The target is a response regulator from Thermus.

Target sequence: MRWAWVVDDSPERYEVLGLFLQSRWGVEAVRFSPEVPEDFGEAWVVSLDYHLAGCTALEALKRLPPERLAGRLYVVHSTAGLEATLLEDWLRKQGLEVIRYPYTLIRMEVRPKRRLGRSGPVQPPG

Starting binder sequence: SREEVEEYRRMVAAFRAEWRYLEEEADRLIREGITDEERLDRILARLERIHRRLSRVYRELIRELQ

Backbone model:
Amino acid sequence: MRWAWVVDDSPERYEVLGLFLQSRWGVEAVRFSPEVPEDFGEAWVVSLDYHLAGCTALEALKRLPPERLAGRLYVVHSTAGLEATLLEDWLRKQGLEVIRYPYTLIRMEVRPKRRLGRSGPVQPPG
Amino acid sequence: SREEVEEYRRMVAAFRAEWRYLEEEADRLIREGITDEERLDRILARLERIHRRLSRVYRELIRELQ
Repeated sequence: MRWAWVVDDSPERYEVLGLFLQSRWGVEAVRFSPEVPEDFGEAWVVSLDYHLAGCTALEALKRLPPERLAGRLYVVHSTAGLEATLLEDWLRKQGLEVIRYPYTLIRMEVRPKRRLGRSGPVQPPG
Repeated sequence: SREEVEEYRRMVAAFRAEWRYLEEEADRLIREGITDEERLDRILARLERIHRRLSRVYRELIRELQ
């Protein structure tokens, strides 16, 4: 089962981010969290904002054991340019696969050109 | 060097200004429901180009500050 985790403390972004991950990487379920969880489980893709309530994603990820970070793709969707670059660079230094895809680009890429209806978040199976 | 850092900062400022202009234009078109999709696609392509150039400049800036 291919699923993704979106970490962003702005719930208004969740539908767009979910559609993007489904479209781009074919994930079948998307979980949303306002903060970095203690474990991403078997998520194939994790999409990260940088500025979260109470701390940054970089600070939170640094608290996790390295083995909990391994084995997946990281998408840095933050629009905070320097900070997002620092997060991207840190993730690469950990040997992780990471790309930058600012939310501005995501939003424009998945915009409904024909005013398609909203999709709710897709829950992981089981 | 300080001269290279200042040059990179000027480049960042210029790219960010163009980014804001394009983002505001695209937001207006999307918000108003305008269906000129060719214009929106051109804005998106330009933003993607700016994103790639900014990413390179930020990396050089970070390298110079270390």

All structures and binding outcomes here are computer predictions, not measurements.

The first candidate combined H51Y and I62W, and its predicted affinity fell below that of the starting design, which remained the incumbent. Binder H51 had hydrogen-bonded to the backbone of target R100 and packed against R100, P102 and L105, while binder I62 lay on target L82, T85 and L86. Either larger ring may have crowded its site, but the candidate could not be placed reliably enough to tell.

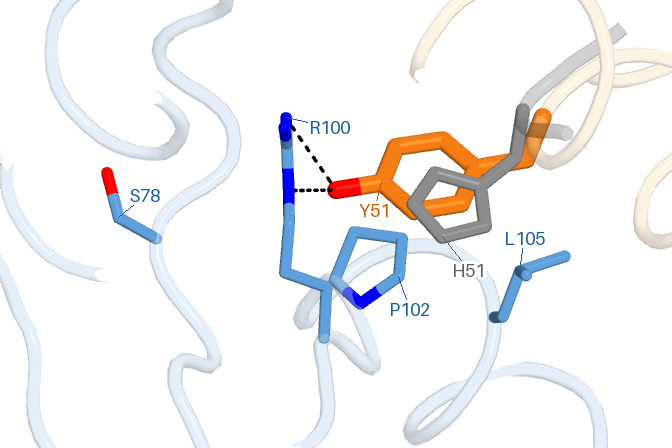
H51Y near target R100, P102 and L105, with the old side chain in gray, the new one in orange and target residues in blue. These views use one predicted model apiece and draw its polar contacts as dashes; a bond that most other predictions lack is treated as absent in the text.

The E23N mutant was expected to bind far less tightly than the incumbent. In the binder's first helix, E23 had made a hydrogen bond to target T104 and a salt bridge to R107. Asparagine is shorter and uncharged, so it plausibly could not serve both partners, though its pose was too uncertain to confirm this.

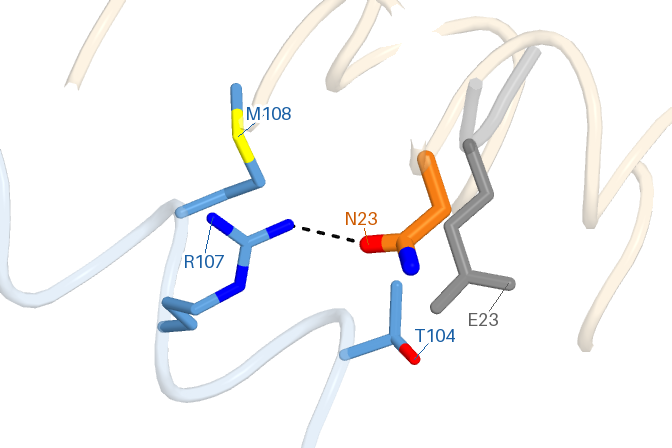
E23N beside target T104, R107 and M108.

In silico, L44F improved affinity and became the incumbent. In the second helix, leucine had reached only target L105, whereas phenylalanine also covered M108 and E109, and binder I43 now met M108. The broader ring probably filled this largely hydrophobic patch better, even though binder W19 and E48 lost their packing on L105.

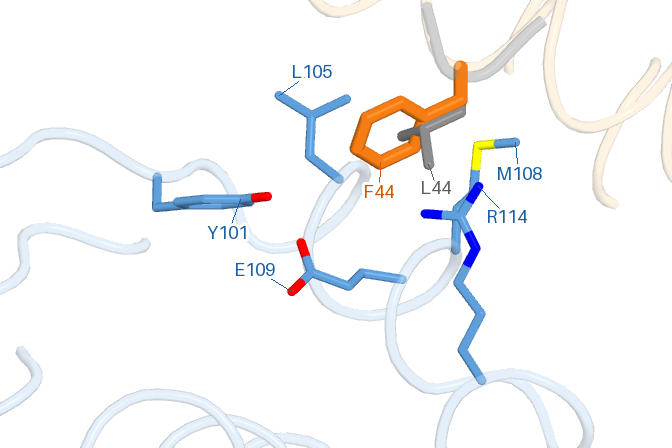
L44F among target Y101, L105, M108 and E109.

Next to the incumbent, Y58R was predicted to bind far worse. The tyrosine had rested on G81, L82 and T85 of a target helix. Arginine kept only G81 and brought its positive charge near target R100, while binder R59 lost its salt bridge to D89. Poorer packing and repulsion likely both contributed.

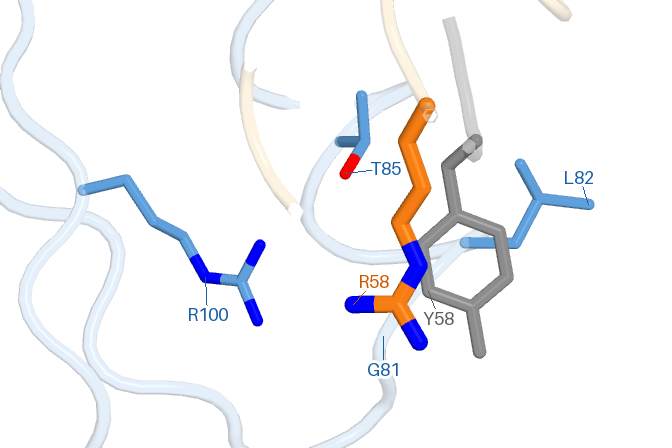
Y58R with target G81, L82, T85 and R100.

With L40E and Y58R together, the computed verdict was a large loss. Glutamate at binder position 40 kept leucine's packing on target R111 and added salt bridges to R111 and R115. These did not make up for R58, which again let go of target L82 and T85 and sat near R100.

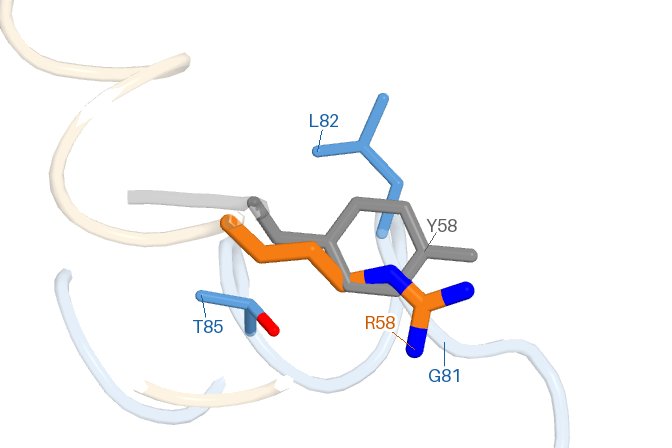
Y58R opposite target G81, L82 and T85.

Pairing A26S with E48V raised predicted affinity, and both replacements joined F44 in the incumbent. Serine preserved alanine's contact with target M108 and added a hydrogen bond to R107. Valine packed on target L105, which the glutamate had only grazed, and binder L47 gained contact there too. Either the polar bond or the nonpolar packing could account for the gain.

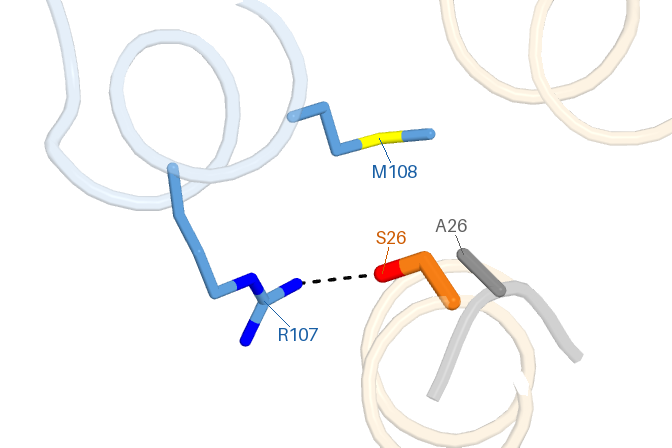
A26S next to target R107 and M108.

The mutant carrying F44Y and Y58R was expected to bind more weakly than the incumbent. Tyrosine retained the ring's packing on target L105 and M108 and added hydrogen bonds to Y101 and E109. R58 once more lacked the old contacts with target L82 and T85, making it the likelier culprit and leaving the hydroxyl's value unsettled.

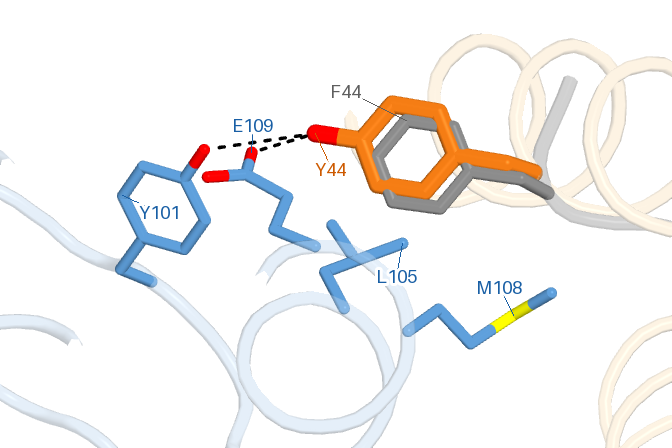
F44Y among target Y101, L105, M108 and E109.

Modelled affinity improved with L40Y and S55Q, and both were carried forward. Leucine had touched target M108 and R111; tyrosine gave up R111 but stayed on M108 and hydrogen-bonded to its backbone. Glutamine only brushed target E88 and R100, much as serine had brushed R100. The contacts point toward Y40, although neither replacement was tested alone.

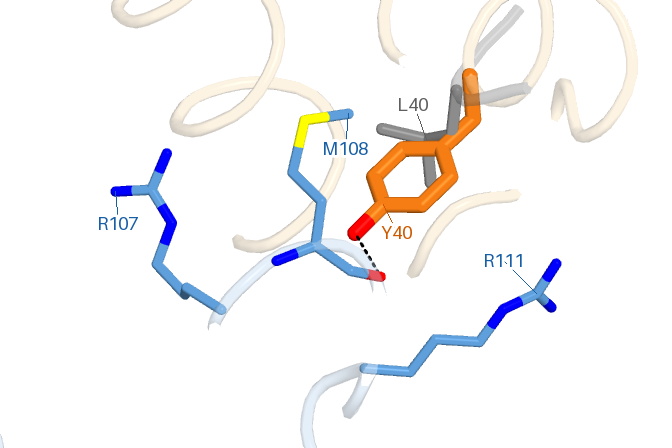
L40Y alongside target R107, M108 and R111.

Compared with this new incumbent, a candidate with Y40E and I62V was predicted to bind worse. Glutamate exchanged the tyrosine's hold on target M108 for salt bridges to R111 and R114. The smaller valine kept target T85 and L86 but lost L82. Two sites changed at once, so this result alone could not assign the loss.

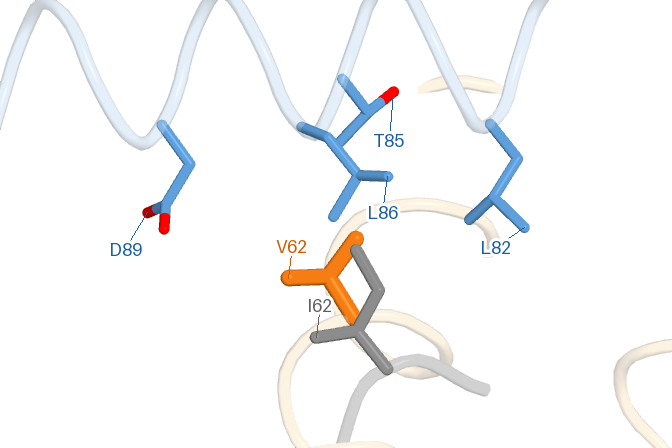
I62V facing target L82, T85, L86 and D89.

For R59M, computed binding held about steady, and the incumbent stayed. Arginine had formed salt bridges with target E88 and D89, but also lay near the positive R92. Methionine dropped both the attraction and the repulsion and packed on T85, changes that may have roughly cancelled.

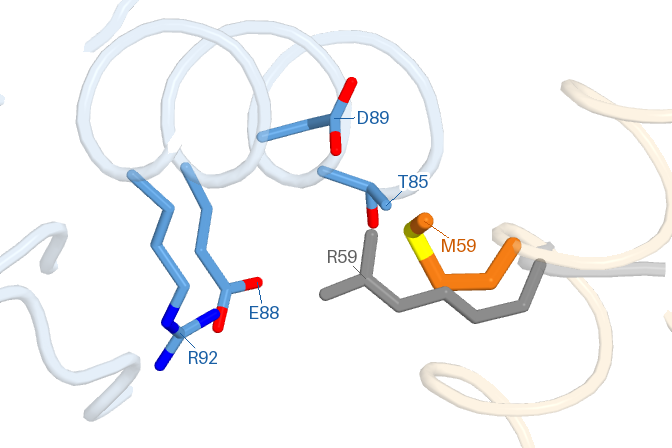
R59M near target T85, E88, D89 and R92.

D27F with Y40E brought a steep decline in predicted affinity. Phenylalanine lay against target R107 but could not replace the aspartate's salt bridge to it. E40 scarcely reached target M108 and R115, and the backbone hydrogen bond was gone. The candidate had thus given up a polar link from each of the binder's helices.

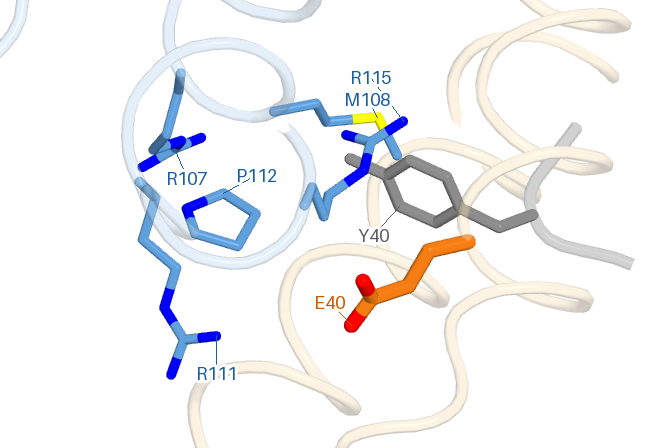
Y40E with target R107, M108, R111 and R115.

The F44M and H51E double mutant was expected to bind much more weakly than the incumbent. Methionine touched target M108 and E109 but left L105. Glutamate gained a salt bridge to target R100 and still packed on P102 and L105. Losing the aromatic ring, or placing a charge against those nonpolar residues, may have outweighed the new ion pair.

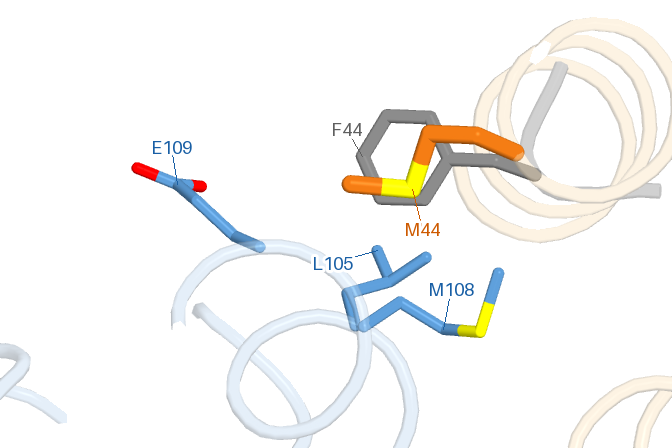
F44M beside target L105, M108 and E109.

In silico, affinity declined with V48S and R59E. Serine had little of valine's contact with target L105, and binder S26 lost its hydrogen bond to R107. Glutamate gave up the salt bridges to target E88 and D89 and only skimmed T85. Since methionine had shed those bridges harmlessly, the weaker L105 packing or the added negative charge seemed more likely causes.

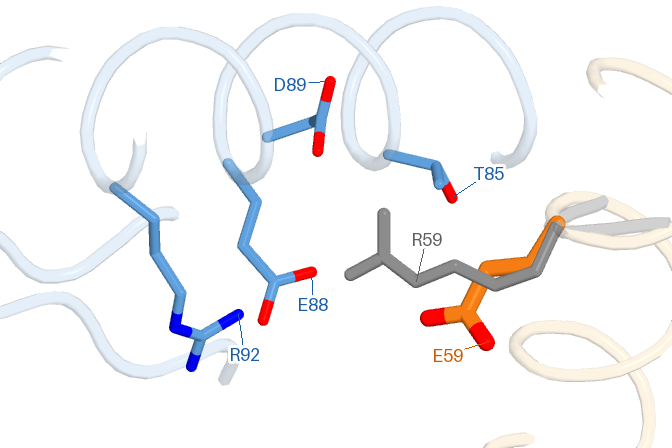
R59E opposite target T85, E88, D89 and R92.

Against the incumbent, W19H with D27E was predicted to bind far worse. The binder's tryptophan had spanned target P102, T104 and L105, whereas histidine reached only T104. The longer E27 kept the salt bridge to target R107, but binder S26 lost its bond there and H51 came off R100. The smaller ring was a plausible cause, though it was not isolated.

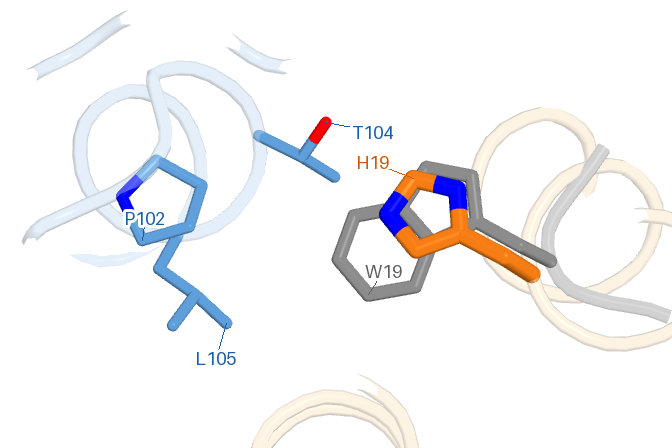
W19H near target P102, T104 and L105.

The computed verdict on I62V alone was essentially no change, and the incumbent was kept. Valine again held target T85 and L86 without L82, and binder H51 lost its contact with R100. Trimming this side chain appeared tolerable, which suggests that Y40E drove the earlier decline when the two were paired.

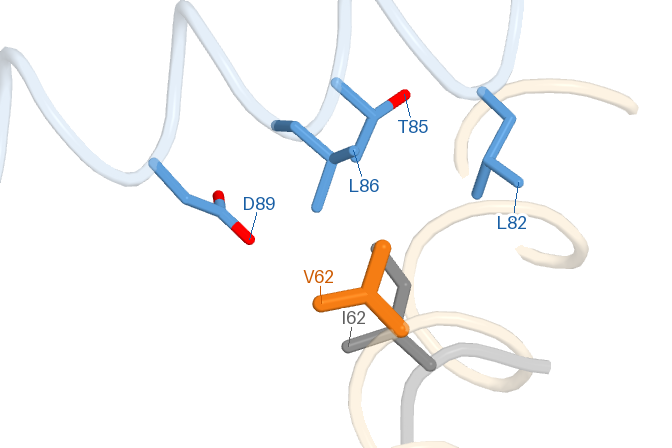
I62V with target L82, T85, L86 and D89.

Predicted affinity dropped sharply with E23H and Y40I. Histidine touched target T104 without the glutamate's hydrogen bond, and isoleucine packed on R111 instead of bonding to M108. Binder S26 and I30 also lost target R107, and I43 lost M108, suggesting that this part of the interface had loosened as a whole.

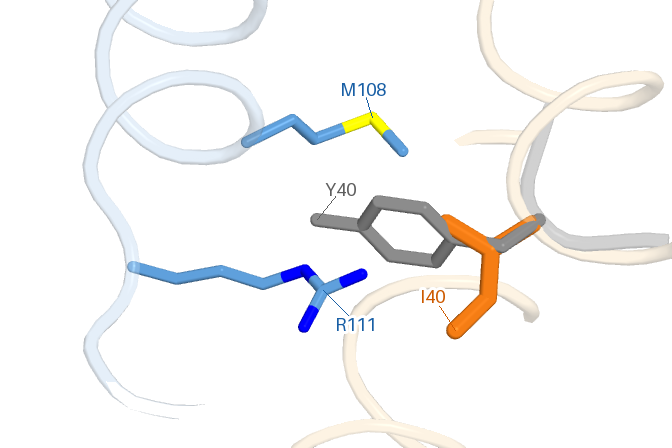
Y40I near target M108 and R111, with the old binder overlaid on the new pose.

The mutant with W19M and S26W was expected to bind less tightly than the incumbent. Methionine found no lasting partner where tryptophan had covered target P102, T104 and L105. The bulky W26 reached target M108 and R111 but lacked serine's hydrogen bond to R107. The binder shifted, and its Y40 and I43 lost their packing on M108, perhaps displaced by the new ring.

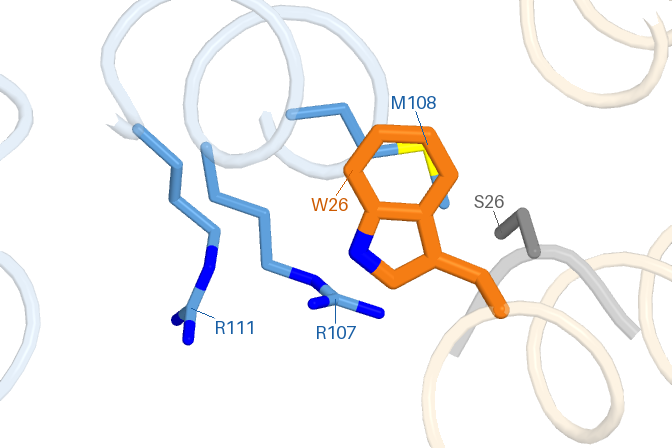
S26W among target R107, M108 and R111.

Modelled affinity fell far below the incumbent's with E23K and L47Q. Lysine still touched target T104 but made no hydrogen bond to it, and binder S26 lost its bond to R107. Glutamine stayed on target L105. A positive charge in the neighborhood of R107 and a polar amide against leucine could each have been costly.

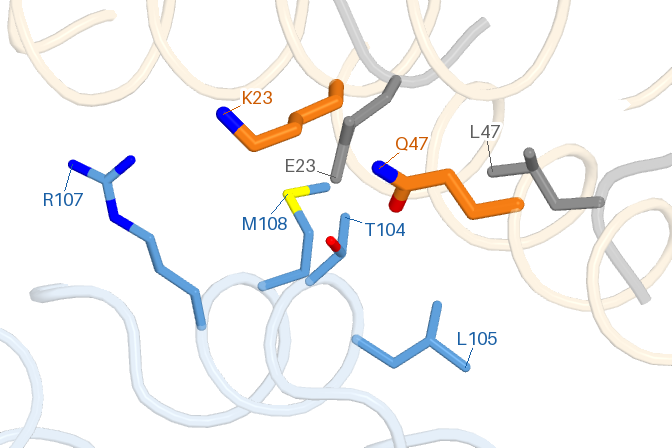
L47Q and E23K with target T104, L105, R107 and M108.

The best design carried A26S, L40Y, L44F, E48V and S55Q. It had a confidently modelled interface and was predicted to bind far better than the start.

Final binder sequence: SREEVEEYRRMVAAFRAEWRYLEEESDRLIREGITDEERYDRIFARLVRIHRRLQRVYRELIRELQ

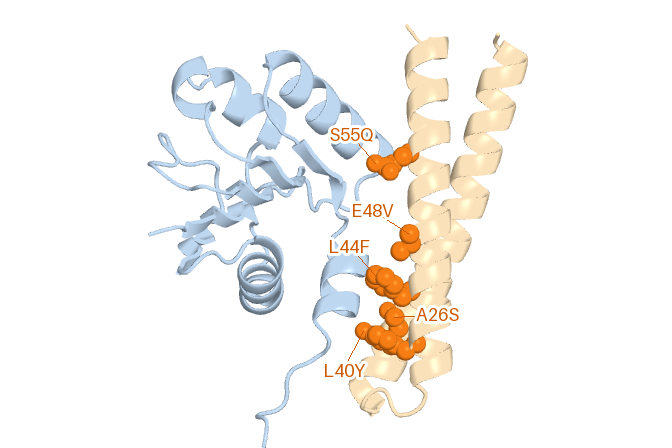
The final complex, with the target in pale blue, the binder in pale orange and side chains that differ from the start as orange spheres.

The predictions favored a binder that covers target L105 and M108 with mostly nonpolar side chains. An aromatic ring at binder position 44 gave the clearest gain, alongside I43, L47 and V48, while W19 and H51 extended the cover to target P102. Around this patch, they favored well-placed polar groups: E23 bonding to target T104, S26 and D27 engaging R107, and Y40 reaching the backbone of M108. Of these, only E23 was changed alone, so the others rest on evidence from paired replacements.

At the patch around target L82 and T85, the predictions favored keeping tyrosine at binder position 58. Nearby positions were more forgiving, accepting arginine or methionine at 59 and isoleucine or valine at 62.

The predictions argued against arginine at 58 and against replacing E23 with asparagine, histidine or lysine. Less directly, they disfavored smaller side chains at 19, bulk at 26 and polar ones at 47 or 48. Extra salt bridges were no guarantee either: every candidate that gained them through glutamate at 40 or 51 was predicted to bind worse.